Target, a bacterial helix-turn-helix conjugative transposon-like domain-containing protein: MDKETAKKILEIMLTADGGCEFCVRELYLKFIKEFPEYAYLARKMYREEFNQELIIEELAKNHKRSRSCQ

Starting antibody Fv, numbered sequentially along each chain: VH: EVQLVESGGDLVKPGGSLKLSCAASGFTFSRGIMSWVRQTPDKRLEWVATILQSGLVTYYPDTVKGRFTISRDNAKNTLYLQMSSLKSEDTAMYYCTRDMRVNGYRHYSFAYWGQGTSVTVSS VL: NIMMTQSPSSLAVSAGEKVTMNCKSSQSLLSSSSGKNFLAWYQQKPGQSPKLLIYWASTRESGVPDRFTGSGSGTDFTLTISSVQTEDLAVYYCHQSLYIDTHTFGGGTKLEIK

Here is the predicted structure of the unmutated complex.
Amino acid sequence: MDKETAKKILEIMLTADGGCEFCVRELYLKFIKEFPEYAYLARKMYREEFNQELIIEELAKNHKRSRSCQ
Amino acid sequence: EVQLVESGGDLVKPGGSLKLSCAASGFTFSRGIMSWVRQTPDKRLEWVATILQSGLVTYYPDTVKGRFTISRDNAKNTLYLQMSSLKSEDTAMYYCTRDMRVNGYRHYSFAYWGQGTSVTVSS
Amino acid sequence: NIMMTQSPSSLAVSAGEKVTMNCKSSQSLLSSSSGKNFLAWYQQKPGQSPKLLIYWASTRESGVPDRFTGSGSGTDFTLTISSVQTEDLAVYYCHQSLYIDTHTFGGGTKLEIK
């Protein structure tokens, strides 16, 4: 999969469930698991969309986040 | 202040082509989902095209699919609409629009509108 | 394809009166995951571009007066103006945006002030 296709997929994922950050985060973490070579791109696009860093499990253990899109 | 300024509207004959532009300012253009919406002479509003942030993903209704191409140049803060095979029913005021994010959601409504540019397709 | 039907097509009222107009969609606009209705209302005054009044069925856009109230869920939505002002002379449109790849507007309701 080339970078342009990866970017297209990640951009479409930003529209999931009305662009809900929690829903997009879950999709992006699954994407990174399957395509770790594009983790940098996923983190960049997440930061640009939400003005937040994509939370990694280690940081999430020390920081409570909302788990609902509502 | 968000500003959207459309240009390039003209009188064209059926079968002709025309390219519209929309100059954007007052926001980070590359983070906006941009659309074209037109208003026909009978005052009905019709969505024409949407383009996602990078320009790689576009959407069109069947009425213009294959004839119209939405594009963007994020370095120039400019949105485009290339129209071809124009028909009399394409006669309208064409508006450039942008969405907005609120409390972690995009509402996908057209939060900002330009003043419009007029396209007339007539023999 | 989601069809949007507005009623009435026009109405005329005196300043200070309450106005109610309706918008009906051919399918539910409620996202079960977000809990939001993807329904918006726009005001277009003569000679002007449309202006967003209400999104998510009932949330007022910044700067919109409190006399404008959106309500409803699913397929049936209402815009209410509690005390009409002379500057409210406009055509009002509803719009669905449930899916990113389709947008539909209602035919509009023209409000005239006697």
């Amino acid at each position: 999969m080339d970078k342009e296709t990866a970017k297209k997929i990640l951009e479409i994922m930003l529209t999931a469930d009305g662009g809900c950050e929690f829903c997009v985060r879950e999709l992006y973490l699954k994407f990174i698991k399957e395509f770790p070579e594009y983790a940098y791109l996923a983190r960049k696009m997440y930061r640009e969309e939400f003005n937040q860093e994509l939370i990694i499990e280690e940081l999430a253990k020390n920081h409570k986040r909302s788990r609902s899109c509502q | 202040e968000v500003q959207l300024v459309e240009s390039g509207g003209d009188l064209v004959k059926p079968g002709g082509s025309l390219k519209l532009s929309c100059a954007a300012s007052g926001f980070t253009f590359s983070r906006g989902i941009m659309s074209w919406v037109r208003q026909t002479p009978d005052k009905r509003l019709e969505w024409v095209a949407t383009i996602l942030q990078s320009g790689l993903v576009t959407y069109y209704p069947d009425t213009v699919k294959g004839r119209f191409t939405i594009s963007r140049d994020n370095a120039k803060n400019t949105l485009y609409l290339q129209m071809s095979s124009l028909k009399s029913e394409d006669t309208a005021m064409y508006y450039c629009t942008r969405d907005m994010r609120v409390n972690g959601y995009r509402h996908y409504s057209f939060a900002y509108w330009g003043q419009g540019t007029s396209v007339t397709v007539s023999s | 394809n989601i069809m949007m039907t507005q009623s009435p097509s026009s109405l005329a009222v005196s300043a200070g009166e309450k106005v109610t107009m309706n918008c009906k969609s051919s399918q539910s606009l409620l996202s079960s995951s977000s809990g939001k209705n993807f329904l918006a209302w726009y005001q277009q005054k003569p000679g002007q571009s449309p202006k967003l009044l209400i999104y998510w069925a009932s949330t007022r856009e910044s700067g919109v007066p409190d006399r404008f109230t959106g309500s409803g869920s699913g397929t049936d939505f209402t815009l209410t103006i509690s005390s009409v002002q002379t500057e409210d002379l406009a055509v009002y449109y509803c719009h669905q945006s449930l899916y990113i790849d389709t947008h539909t507007f209602g035919g509009g309701t023209k409000l005239e002030i006697k």

The site had three parts. Along a target helix running through E4, K7, K8, E11, I12 and T15, heavy-chain L52, L56 and V57 supplied nonpolar contacts, while heavy-chain S54 hydrogen-bonded to target E11. At the target's acidic E48 and E49, heavy-chain R31 lay against the former, while the latter took a hydrogen bond from heavy-chain Q53 and salt bridges from heavy-chain R101 and R106. Heavy-chain Y105 and Y108 and light-chain S33 and F38 met the target's D17–C20 loop.

All structures and effects on binding described here were computed, with designs ranked by an interface score rather than by experiment.

## Mutant 1

Heavy-chain M100G/A111G with light-chain S34V ranked better than the starting design. Light-chain S34, in CDR-L1, had only brushed target D17, C69 and Q70, whereas valine rested against target G18 and C20. A compact nonpolar group plausibly suits this loop, where glycine leaves the backbone accessible.

Neither changed CDR-H3 position had steady target contacts before or after, though glycines could alter the loop's shape, so valine cannot take sole credit. Heavy-chain Y105 gained a hydrogen bond to target E21 and contact with target F50. Heavy-chain R101 lost its packing against target E49, and heavy-chain Y108 its hydrogen bond to the target G19 backbone. This mutant became the parent sequence.

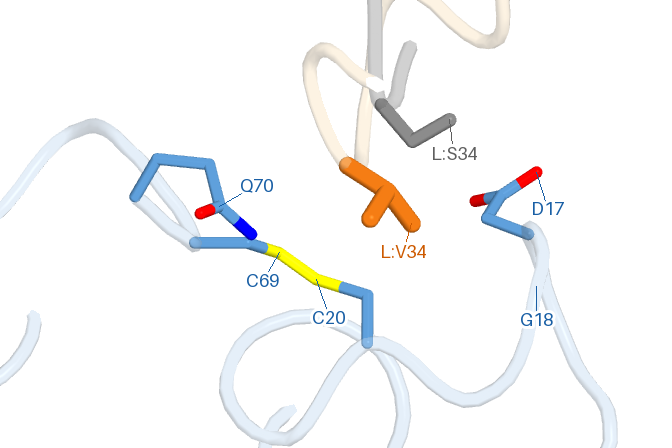
Light-chain S34V near target D17, G18 and C20, with the old side chain gray, the new one orange and target residues blue. Only one of the repeated predictions is pictured each time, with dashes for its possible hydrogen bonds; only those that persist from model to model count as bonds in the text.

## Mutant 2

Heavy-chain G55A/V57R/Y105L was far inferior to the parent sequence by the score. It could not be placed reliably on the target, leaving only the old contacts to interpret. Heavy-chain V57 had touched target K8 and I12, where arginine might be repelled by the lysine. Leucine also lacked the hydroxyl with which heavy-chain Y105 could bond to target E21.

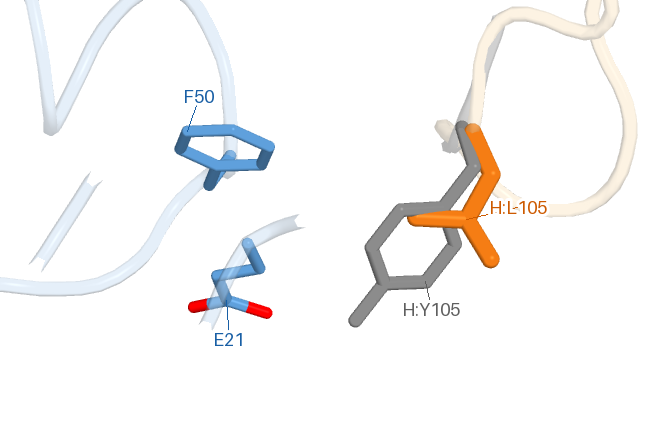
Heavy-chain Y105L laid onto the parent pose, beside target E21 and F50.

## Mutant 3

Combining heavy-chain S54G/R106S with light-chain S33D gave a far worse ranking, and no dependable pose emerged. The heavy-chain changes removed a hydroxyl at target E11 and a salt bridge to target E49, while the light-chain aspartate brought negative charge to a position beside target D17. Any of these could have hurt on so acidic a surface.

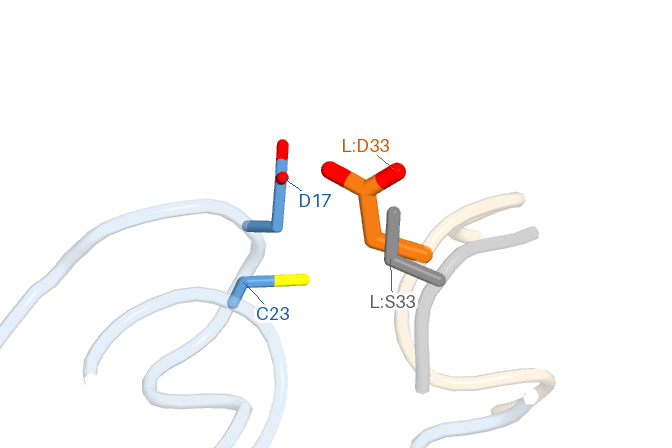
Light-chain S33D overlaid on the parent pose, with target D17 and C23.

## Mutant 4

Heavy-chain Y59W/G104L with light-chain F38Y ranked far worse, with its placement uncertain. Heavy-chain Y59 and G104 had grazed target I12 and E49, respectively, and light-chain F38 had lain against target G18. Every replacement was larger, so crowding is possible, but these contacts did not identify a cause.

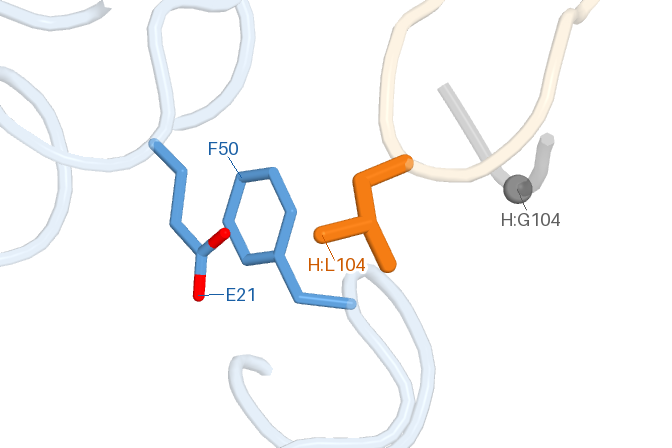
Heavy-chain G104L laid onto the parent pose, near target E21 and F50.

## Mutant 5

For heavy-chain Q53H/Y105N with light-chain V34L, the score was far inferior and the complex unresolved. Heavy-chain Y105 had reached target E21 and F50, probably too far for asparagine, and histidine may not have reproduced the heavy-chain Q53 hydrogen bond to target E49. Light-chain L34 remained nonpolar but needed more room beside target G18 and C20.

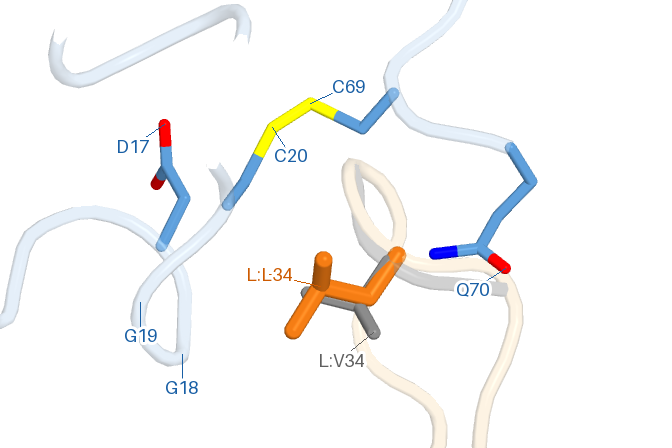
Light-chain V34L superimposed on the parent pose, with target D17 through C20.

## Mutant 6

Heavy-chain L52Y/Q53A plus light-chain F38L ranked much worse and yielded no trustworthy pose. Heavy-chain L52 had fitted against target E11 and T15, where tyrosine may have been too bulky. Alanine gave up the glutamine's hydrogen bond to target E49, and the light-chain change removed a flat ring from target G18.

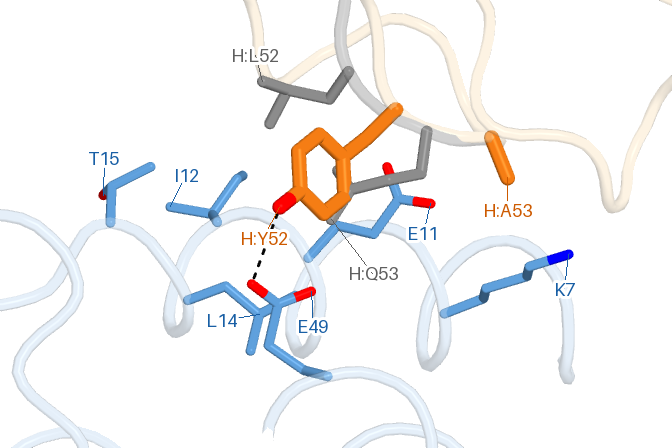
Heavy-chain L52Y/Q53A with target E11, T15 and E49.

## Mutant 7

Heavy-chain R31K/Q53N/S54K proved far inferior by the score, and its new contacts could not be established. Heavy-chain S54 had held target E11 through backbone and side-chain hydrogen bonds, a close arrangement that a long lysine might disrupt despite its complementary charge. Asparagine shortened the reach toward target E49, while heavy-chain R31 had made only marginal contact with target E48.

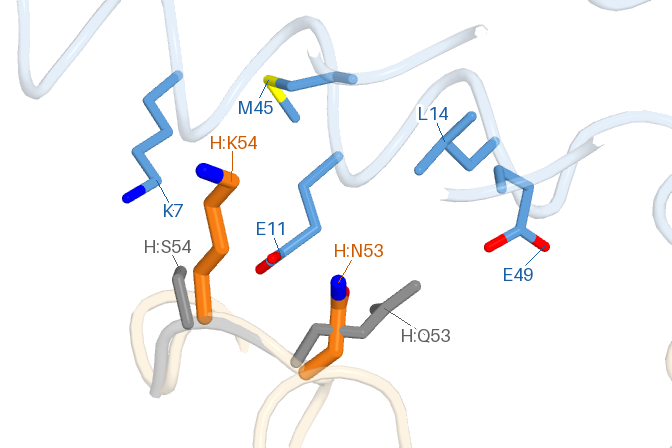
Heavy-chain Q53N/S54K laid onto the parent pose, near target K7, E11 and E49.

## Mutant 8

Heavy-chain Q53F with light-chain L30F/I100V ranked far better. Heavy-chain Q53, in CDR-H2, had touched target E11 and hydrogen-bonded to target E49; phenylalanine instead spread across target E11, L14 and T15. Covering the helix's nonpolar atoms may have been worth more than that bond, especially as heavy-chain R31 now formed a salt bridge with target E49.

Light-chain V100 kept isoleucine's contact with target T15, and light-chain position 30 had no steady contact with either side chain. Light-chain S33 exchanged packing against target D17 for a hydrogen bond to it. Although the heavy-chain ring offered the most visible explanation, its contribution was not isolated. All three changes were carried into the new parent sequence.

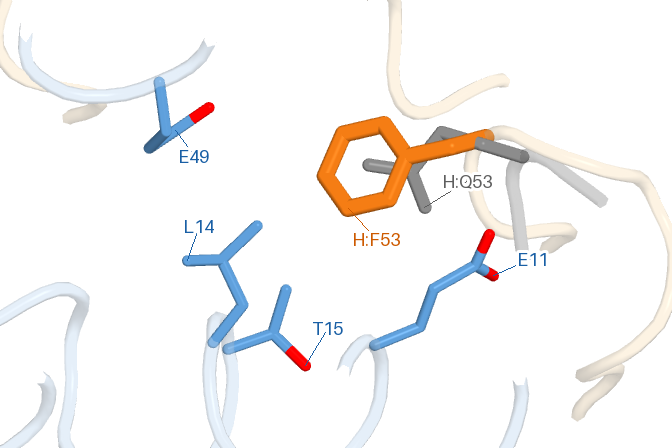
Heavy-chain Q53F with target E11, L14, T15 and E49.

## Mutant 9

Heavy-chain S54A/Y59Q/R106P ranked far worse than the new parent sequence, with no reliable placement. Alanine removed the hydroxyl facing target E11, while proline removed a salt bridge to target E49 and may have distorted CDR-H3. Heavy-chain Y59 had only skimmed target I12.

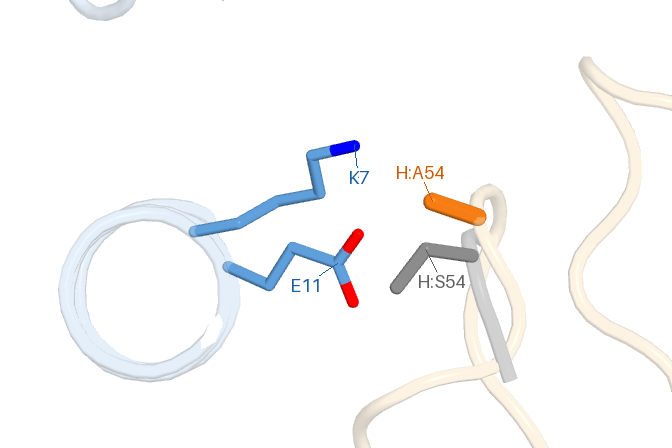
Heavy-chain S54A overlaid on the parent pose, beside target K7 and E11.

## Mutant 10

By the score, heavy-chain R106H with light-chain S32Y/S33T was far inferior. Heavy-chain position 106 traded its salt bridge with target E49 for packing and a backbone hydrogen bond at target G18. Light-chain T33 touched target D17 without serine's hydrogen bond, and light-chain Y32 scarcely reached target Q70.

Light-chain V34 and F38 both lost contact with target G18. Gains elsewhere, including a salt bridge from heavy-chain R101 to target E49, apparently did not compensate.

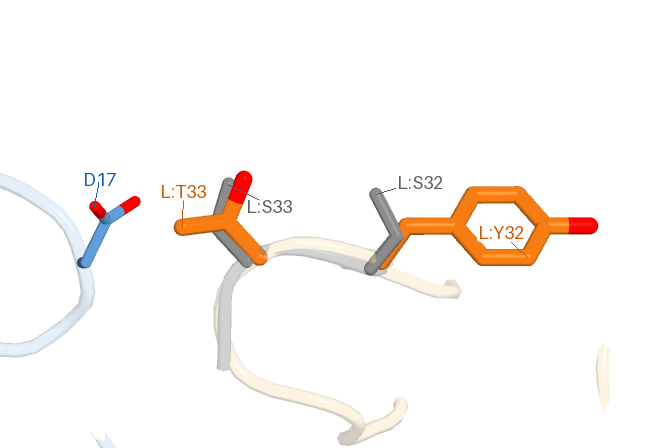
Light-chain S32Y/S33T near target D17, with the old binder laid onto the new pose.

## Mutant 11

Heavy-chain R31K with light-chain V34S/V100I ranked far worse, and the pose shifted. Lysine hydrogen-bonded to the target E48 backbone in place of arginine's salt bridge to target E49. Both light-chain changes restored starting residues: S34 gave up target G18 and C20 for faint contacts with target D17 and C69, and I100 only grazed target T15. This was consistent with valine suiting the target loop, without separating the three effects.

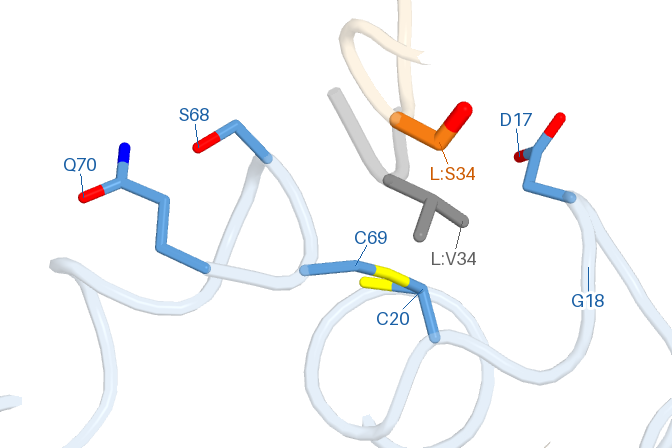
Light-chain V34S with target D17, G18, C20 and C69.

## Mutant 12

With heavy-chain L52A/F53L/Y59L, the ranking was much worse and the binding arrangement uncertain. Heavy-chain L52 and F53 had together covered target E11, L14 and T15, with heavy-chain Y59 at the edge of target I12. Shrinking all three probably left too little surface against the helix.

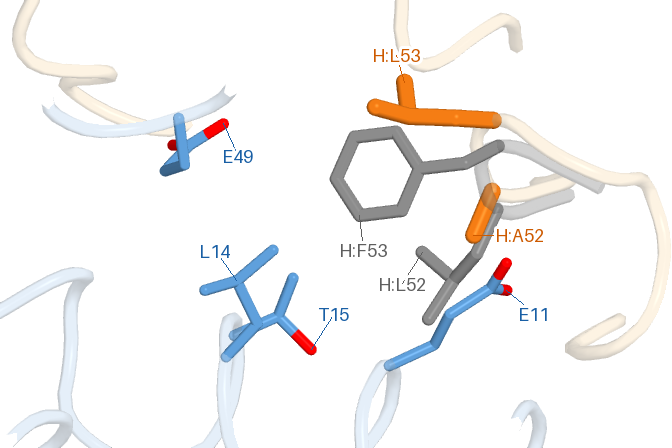
Heavy-chain L52A/F53L laid onto the parent pose, with target E11, L14 and T15.

## Mutant 13

Heavy-chain F53Y/L56F plus light-chain V100F was far inferior by the score and could not be positioned with confidence. Tyrosine added a hydroxyl to the ring that had met target L14. The phenylalanines replaced smaller side chains, heavy-chain L56 against target E4, K7 and K8 and light-chain V100 against target T15, and may have overfilled the space along the helix.

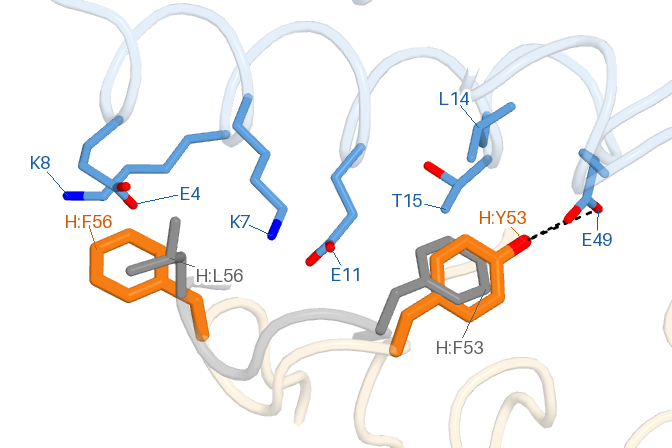
Heavy-chain F53Y/L56F with target E4, K7, K8, E11, L14 and T15.

## Mutant 14

Pairing heavy-chain F53Y/Y105W with light-chain F38L produced a far worse ranking and no convincing pose. Tryptophan places its hydrogen-bond donor differently from tyrosine and may have missed target E21, while leucine removed the ring at target G18. Heavy-chain F53Y and light-chain F38L had each now appeared in two inferior mutants, though never alone.

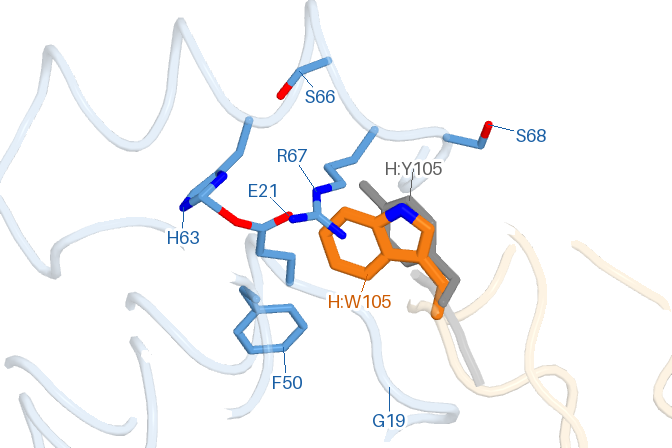
Heavy-chain Y105W superimposed on the parent pose, near target G19, E21 and F50.

## Mutant 15

Heavy-chain Y59A/G104A with light-chain S31A ranked far worse, leaving the pose undetermined. The original residues had made only slight contact with target I12, E49 and D17, respectively, so contacts did not explain the drop. These positions may have supported the antibody's loop shapes.

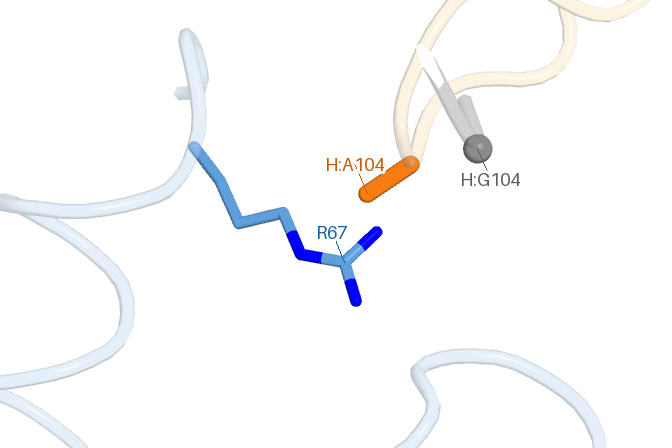
Heavy-chain G104A laid onto the parent pose, with target R67.

## Mutant 16

Heavy-chain R106Y/Y108N with light-chain V34I was far inferior by the score, and no reliable complex was obtained. The heavy-chain changes removed both a charge paired with target E49 and a ring spanning target T15, G18 and G19. Those losses may have mattered more than isoleucine's extra carbon beside target G18 and C20.

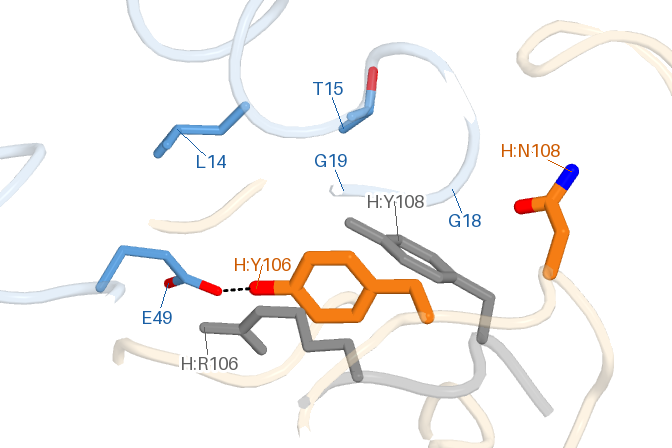
Heavy-chain R106Y/Y108N with target T15, G18, G19 and E49.

## The final design and its interface

Mutant 8 was the best overall: VH: EVQLVESGGDLVKPGGSLKLSCAASGFTFSRGIMSWVRQTPDKRLEWVATILFSGLVTYYPDTVKGRFTISRDNAKNTLYLQMSSLKSEDTAMYYCTRDGRVNGYRHYSFGYWGQGTSVTVSS VL: NIMMTQSPSSLAVSAGEKVTMNCKSSQSLFSSSVGKNFLAWYQQKPGQSPKLLIYWASTRESGVPDRFTGSGSGTDFTLTISSVQTEDLAVYYCHQSLYVDTHTFGGGTKLEIK

It carried heavy-chain Q53F/M100G/A111G and light-chain L30F/S34V/I100V and ranked far better than the start. Its interface was predicted with moderate confidence.

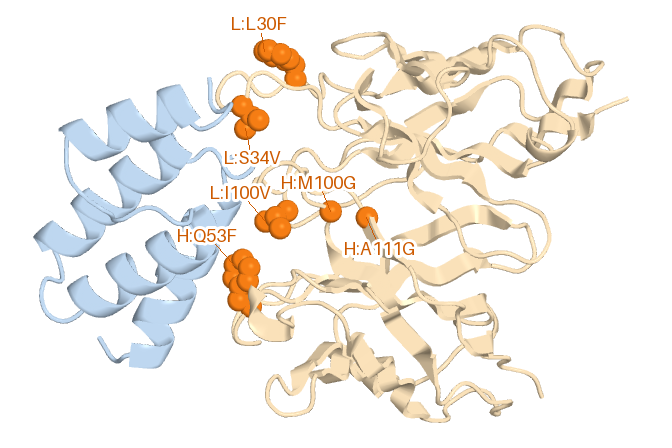
The final complex, with the target pale blue, the binder pale orange and side chains that differ from the start as orange spheres.

Because changes always came in groups, preferences at single positions remain inferences. Along the target helix, the predictions favored fitted nonpolar side chains: heavy-chain L52, F53, L56 and V57 and light-chain V100, with small, polar heavy-chain S54 bonding to target E11. At target E49, they favored arginines at heavy-chain positions 31 and 106. Around the target loop, they favored compact, nonpolar light-chain V34, aromatic light-chain F38 and heavy-chain Y108, and hydrogen bonds from light-chain S33 to target D17 and heavy-chain Y105 to target E21.

The predictions argued against combinations that stripped the target's acidic residues of their partners, put negative charge beside target D17, removed the rings at the loop, or shrank or enlarged several helix-facing residues of the final design together. They also suggested caution with heavy-chain Y59 and G104, however little these touched the target.